Scientist: How does a nanobody grip a site made mostly of loops, where acidic side chains lie among greasy ones? The target is translation initiation factor IF-1 from Candidatus Absconditabacteria.

Target sequence: MSNQDAIVVEGVVEKILGGGDYQIKIDDMDMVVKAYASGKIKKNNIKIIEGDRVQVELNEYDPQKGRIIYRSNISK

Starting nanobody: QVQLVESGGGLVQPGRSLRLSCAASGYIPSDSTRAWYRQAPGKQRELVASIFRGGDTLYADSVKGRFTISRDNGKNTVYLQMNSLKPEDTAVYYCNVKRNAYWGQGTQVTVSS

Computed backbone of the complex, before any changes:
């Protein structure tokens, strides 16, 4: 599957943008990613809020866009 | 079968340069997203640099401005040019094609004063 080629990074939800999008500050990188929740996140009714730690699958062509694939239970 | 071979590591003094290479063999698209990770003793493996299918690059803050990722699609090889090396860059460096699917054996970089 083409999604298995993606780079996965970790970060913190900095801002809820509306329209299903989130602004994520990526750990140890001076970058911010605009990401949407994966279908699995939505299907499992996982609510994502500011301060949550997440894993983001980066777009193959544009690393400033991504998809949230995991929300950590450890928010610190 | 995909095999990745990292090379170019060594022992260098602070402020020097090294160029790492990662040659891929087997069936992979030459424009696949490629990445360099590193792991220092007692630390988790961390992303250092990536080159995406569209040609955009990404760098960890700790190496930005000092390291450059590049590739030669004709040789199916990705490079990491490491300038201004610091002791904090000491680690085993791994190249990666596809998340968690294919990894090389790693090449040791040691920066010691």
């Amino acid at each position: 599957m083409s999604n298995q080629d993606a780079i996965v990074v970790e970060g913190v939800v900095e801002k809820i943008l509306g329209g299903g999008d989130y602004q994520i500050k990526i750990d140890d990188m001076d970058m911010v990613v605009k990401a949407y929740a994966s279908g699995k996140i939505k299907k499992n009714n996982i609510k994502i809020i500011e301060g949550d730690r997440v894993q983001v699958e980066l777009n193959e062509y544009d690393p400033q866009k991504g998809r949230i694939i995991y929300r950590s239970n450890i928010s610190k | 079968q995909v095999q990745l071979v990292e090379s170019g590591g060594g022992l260098v003094q602070p402020g020097r340069s090294l160029r790492l290479s990662c040659a891929a063999s087997g069936y992979i698209p030459s424009d696949s997203t490629r990445a360099w990770y590193r792991q220092a003793p007692g630390k988790q493996r961390e992303l250092v640099a990536s080159i995406f299918r569209g040609g955009d690059t990404l760098y960890a803050d700790s190496v930005k401005g000092r390291f450059t990722i590049s590739r030669d699609n004709g040789k199916n090889t990705v490079y990491l040019q490491m300038n201004s090396l610091k002791p904090e860059d000491t680690a085993v460096y791994y190249c990666n094609v596809k998340r968690n699917a294919y990894w090389g054996q790693g090449t040791q970089v040691t920066v010691s004063s």

Colleague: It has to cover the hydrophobic groups while giving polar ones a partner or access to water. Every structure and outcome here is a prediction from a modeled interface, and none is measured. Numbering runs sequentially along each chain, without an antibody scheme. Mutations are always in the binder, and each design builds on the best so far, the template.

Scientist: Take F52H and R53K in CDR2, with K98S in CDR3. F52 rests against the target's I7, L58, E60 and P63. R53 meets target E60 through a salt bridge and a backbone hydrogen bond, and also touches Y61. K98 lies against target D5. What happens?

Colleague: The design scores below the start, with no reliable binding geometry. Histidine may be too polar for that largely greasy patch, but three simultaneous mutations leave the cause open.

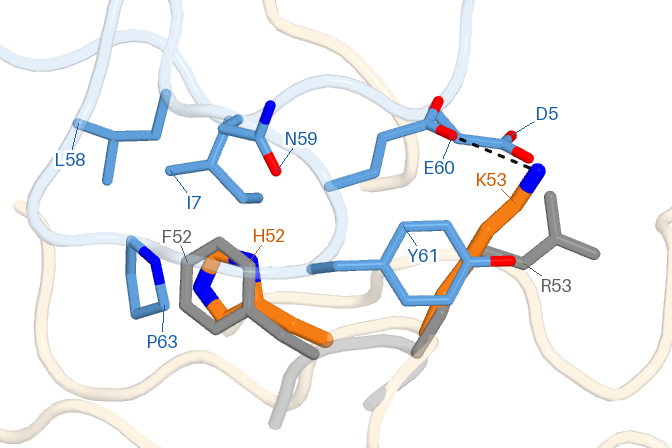
F52H and R53K near target I7, L58, E60 and Y61, with old side chains gray, new ones orange and target residues blue. Throughout, dashed lines are the polar contacts of just the one model drawn; some don't hold up in repeat predictions, and the text doesn't count them.

Scientist: What about F52E, R53V and Y59R? That changes the same CDR2 pair, plus a tyrosine that only grazes target M29.

Colleague: Together they are predicted to destabilize the complex severely, and the model cannot place the binder with confidence. Plausibly, glutamate brings an unwelcome charge beside target E60 just as valine removes the salt bridge.

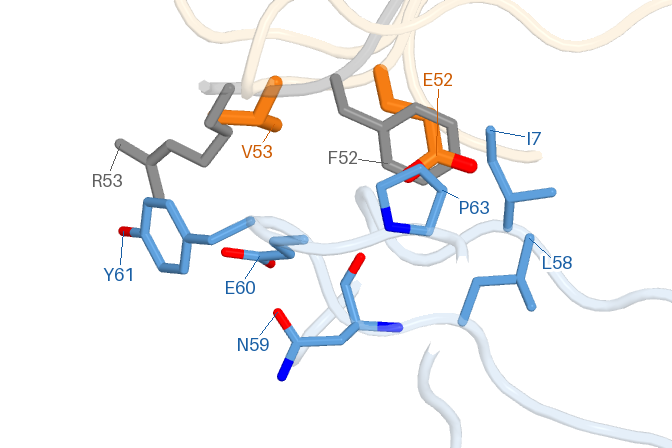
F52E and R53V with target I7, L58, E60, Y61 and P63.

Scientist: Suppose the ring on target I7 and its neighbors stays aromatic, with F52Y, alongside A35L in CDR1. A35 brushes target I7.

Colleague: That scores far below the start, again without a dependable pose. Either the hydroxyl or the larger leucine could crowd the area around I7.

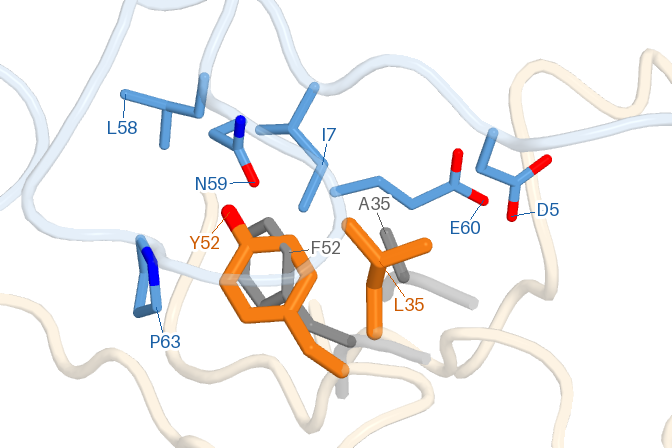
F52Y and A35L with target I7, L58, E60 and P63.

Scientist: And F52G alone, removing the ring that spans target I7, L58, E60 and P63?

Colleague: The prediction is a strongly destabilized complex with no settled arrangement. This isolates position 52 and suggests that its ring is an anchor, although glycine may also loosen the loop.

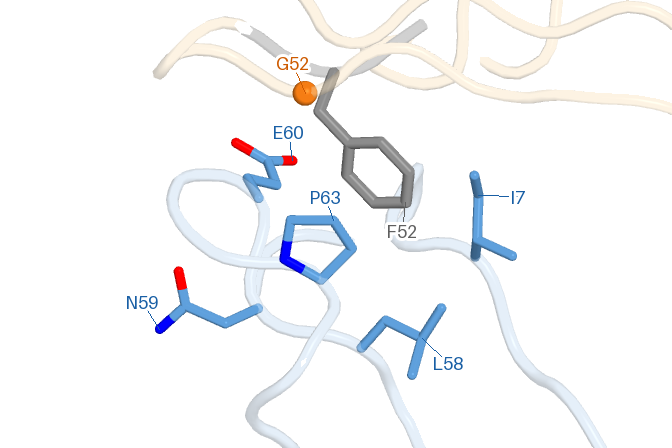
F52G with target I7, L58, E60 and P63.

Scientist: How about R53K with K98N? The old residues engage target E60 and Y61, and target D5, respectively.

Colleague: It scores level with the start, which remains the template. K53 preserves arginine's contacts, including the salt bridge, while N98 shifts to target Q4 and hydrogen bonds to its backbone. So the earlier design containing R53K more likely suffered from F52H or K98S.

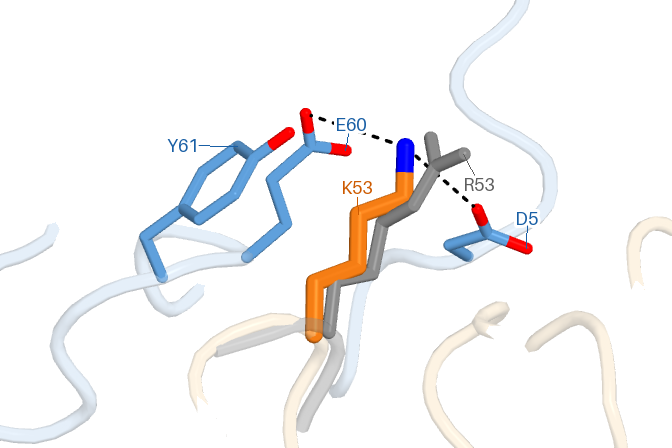
R53K with target D5, E60 and Y61.

Scientist: Consider F52G with R53N, replacing both the ring over target I7 and the charge paired with target E60.

Colleague: This falls far below the template, and its placement is uncertain. F52G alone already does that, so we learn little about asparagine.

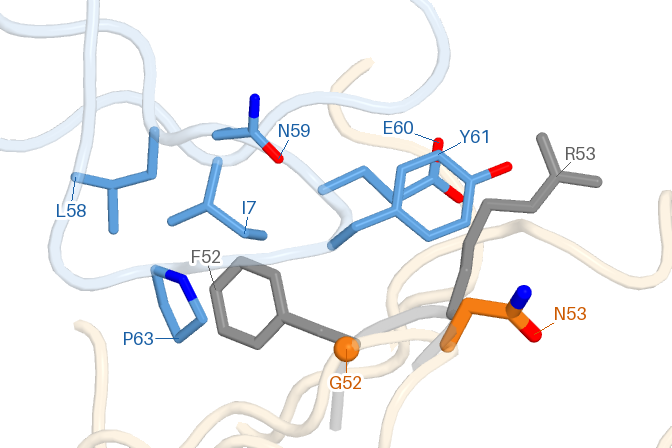
F52G and R53N with target I7, L58, E60, Y61 and P63.

Scientist: What do T33P, K98G and R99H do? T33, in CDR1, touches target I7, and K98 touches D5. R99 lies against target V8 and makes a backbone hydrogen bond with Q4.

Colleague: They are predicted to stabilize the complex, and all three enter the template. P33 contacts target E60 as well as I7, while G98 only skims Q4 through I7. H99 keeps V8 and now hydrogen bonds to the backbone of A6, and the binder's V97 gains contact with target D5. CDR3 may fit the target's N-terminal stretch better, but no single mutation can take the credit.

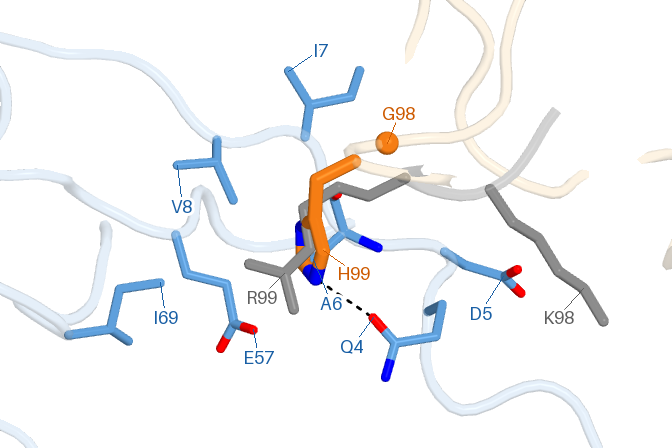
R99H and K98G with target Q4, D5, A6, I7 and V8.

Scientist: Now R53L, where arginine pairs with target E60 and leans on Y61?

Colleague: Leucine scores below the template. It keeps Y61 but loses the salt bridge and backbone bond to E60, and the binder's V97 leaves target D5. Since lysine preserves the E60 contacts, positive charge probably matters here.

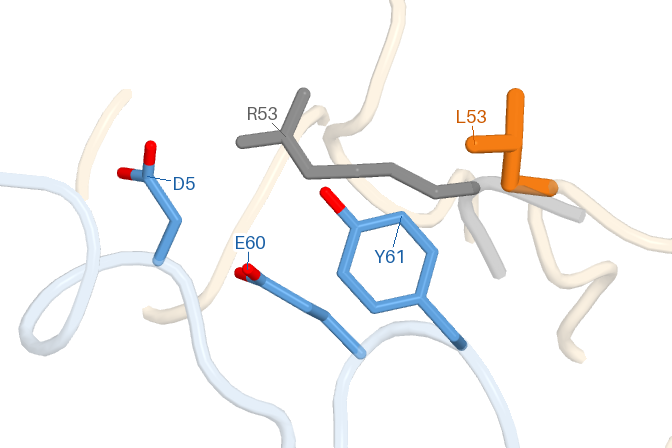
R53L with target D5, E60 and Y61.

Scientist: Take N100R in CDR3. The asparagine makes only glancing contact with target Q4.

Colleague: The score is essentially unchanged, so the template keeps asparagine. Arginine also just grazes Q4 and forms no salt bridge. Apparently, being near an acidic stretch is not enough.

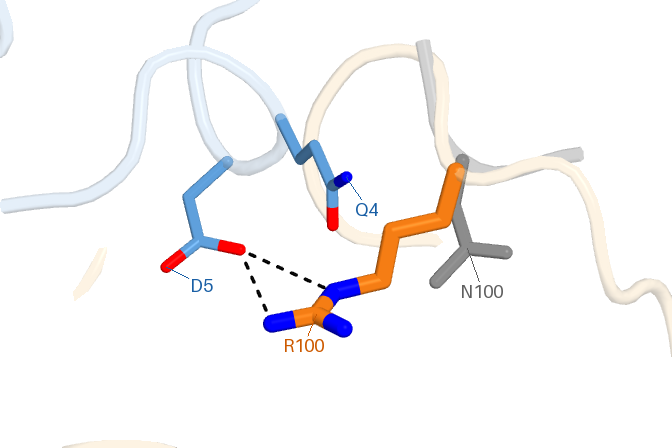
N100R with target Q4 and D5.

Scientist: And N100R together with A101P? N100 skims target Q4, and A101 has no lasting contact with the target.

Colleague: This pair scores far above the template and replaces it. R100 now forms a salt bridge with target D5 and a backbone hydrogen bond with Q4. Both new residues rest against Q4, and the binder's H99 gains its own backbone bond to it. As N100R alone is neutral, proline makes the difference here, perhaps by restricting the backbone so that its neighbors line up with the target.

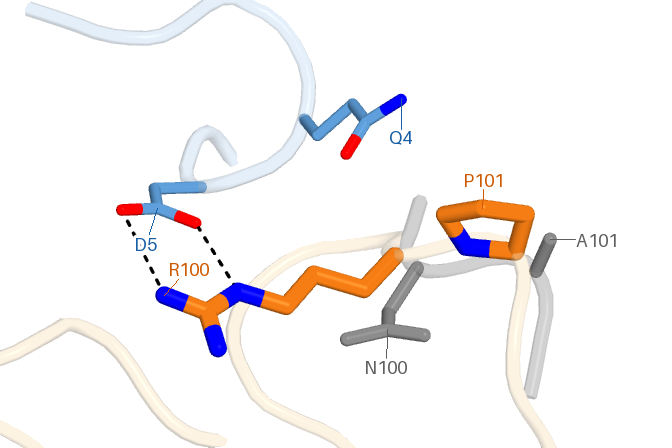
N100R and A101P with target Q4 and D5.

Scientist: What about P33V, where proline sits against target I7 and E60?

Colleague: Valine is predicted to stabilize the complex and is carried forward. It touches the same two residues, so the contacts don't explain the gain. Its branched side chain might fit I7 more snugly, or CDR1 might relax without proline.

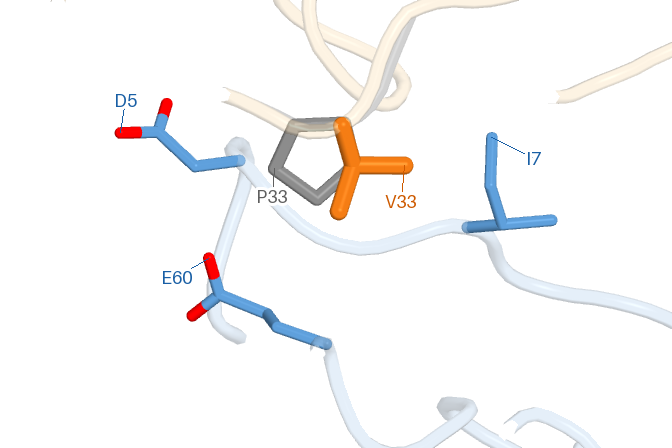
P33V with target D5, I7 and E60.

Scientist: Consider L58F in the binder's CDR2. This leucine lies against target M31.

Colleague: The design scores far below the template, even though phenylalanine keeps M31 and adds target P63. The contacts offer no clear reason. A rigid, bulkier ring may simply fit poorly, and touching more residues need not mean better packing.

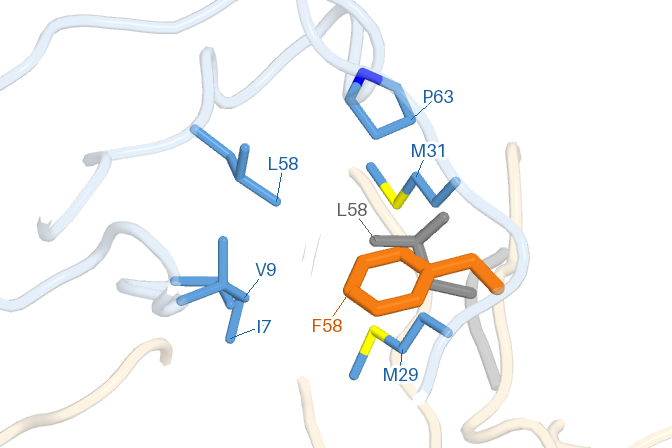
Binder L58F with target M29, M31, L58 and P63.

Scientist: What of D56E, L58S and G98D? Binder D56 touches target P63 and sits near the like-charged D62. Binder L58 covers target M31, and G98 lightly meets Q4 through I7.

Colleague: Heavy destabilization is predicted, and no trustworthy pose emerges. Serine gives up hydrophobic surface, glutamate retains the possible repulsion, and aspartate adds a negative charge near target D5. Any of these could contribute.

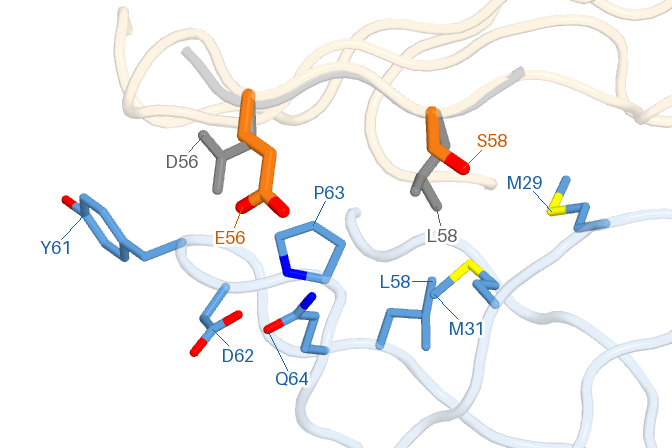
L58S and D56E laid onto the template's pose, with target M29, M31, D62 and P63.

Scientist: How does R53K fare by itself, at the contact with target E60 and Y61?

Colleague: It scores on a par with the template, and arginine stays. Lysine reproduces the salt bridge, the backbone bond and the packing, so either long, positive side chain seems to serve.

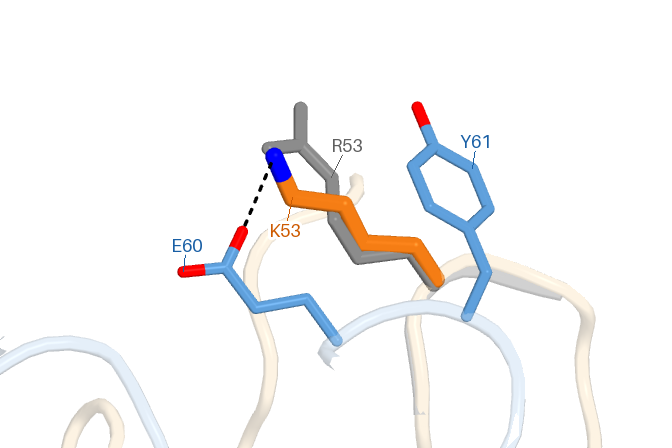
R53K with target E60 and Y61.

Scientist: And R100S? That arginine pairs with target D5, rests on Q4 and bonds to its backbone.

Colleague: Serine is predicted to destabilize the complex. The backbone bond survives, but the salt bridge and packing go. The binder's H99 also loses its packing on target Q4 and some hydrogen bonding to Q4 and A6. Arginine therefore seems useful once P101 is present, possibly steadying its neighbor too.

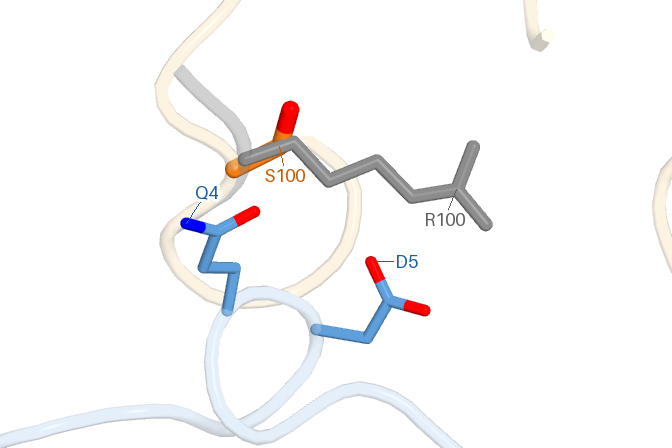
R100S with target Q4 and D5.

Scientist: Take R53D with H99W. R53 pairs with target E60, while H99 hydrogen bonds to the backbone of target Q4 and A6 and contacts V8.

Colleague: The score drops far below the template's, and the binding geometry is unresolved. Aspartate would face a like charge at E60, and tryptophan may be too large for histidine's place. Their effects cannot be separated.

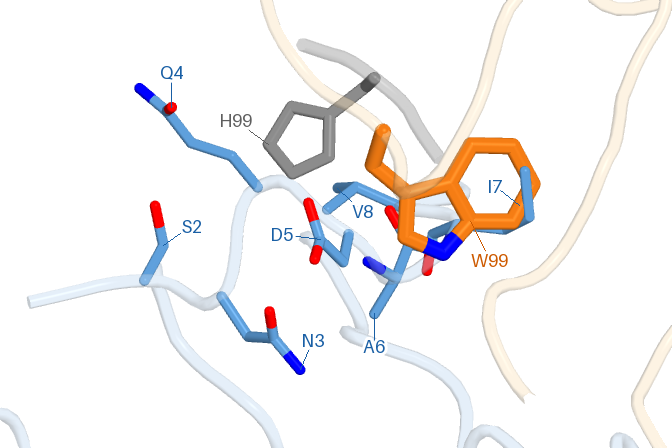
H99W laid onto the template's pose, with target Q4, D5, A6 and V8.

Scientist: Which design is best overall?

Colleague: The one carrying T33V, K98G, R99H, N100R and A101P. It scores far above the start and has a confidently modeled interface.

Final sequence: QVQLVESGGGLVQPGRSLRLSCAASGYIPSDSVRAWYRQAPGKQRELVASIFRGGDTLYADSVKGRFTISRDNGKNTVYLQMNSLKPEDTAVYYCNVGHRPYWGQGTQVTVSS

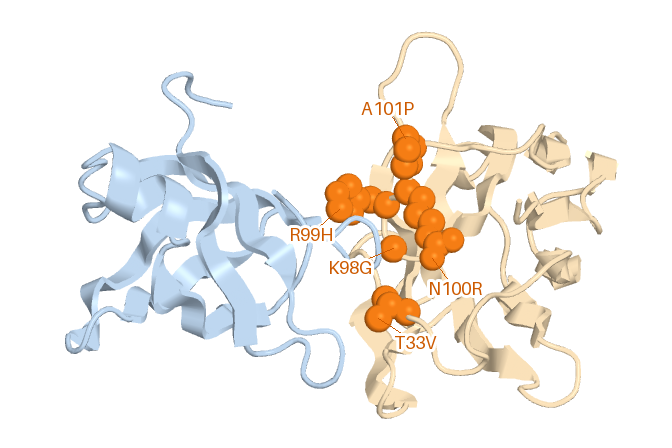
The whole final complex, with the target pale blue, the binder pale orange and side chains that differ from the start as orange spheres.

Scientist: So what does this target want from a binder?

Colleague: The predictions favor hydrophobic cover around target I7, with phenylalanine at binder position 52 and valine at 33, plus leucine at 58 against target M31. They favor positive charges that reach an acid: arginine or lysine at 53 for target E60, and arginine at 100 for target D5, supported by proline at 101. Binder H99 follows the target backbone at Q4 and A6, though its benefit is not separated from that of G98 and the change at 33. The binder's framework also takes part, with L47 on target I7 and M29 and D61 along target D28 to D30, but neither is varied.

The predictions argue against removing the ring at 52, putting phenylalanine at 58, or trading the charges at 53 and 100 for leucine and serine. New acids facing this acidic surface also look unpromising, although they appear only in combination with other mutations.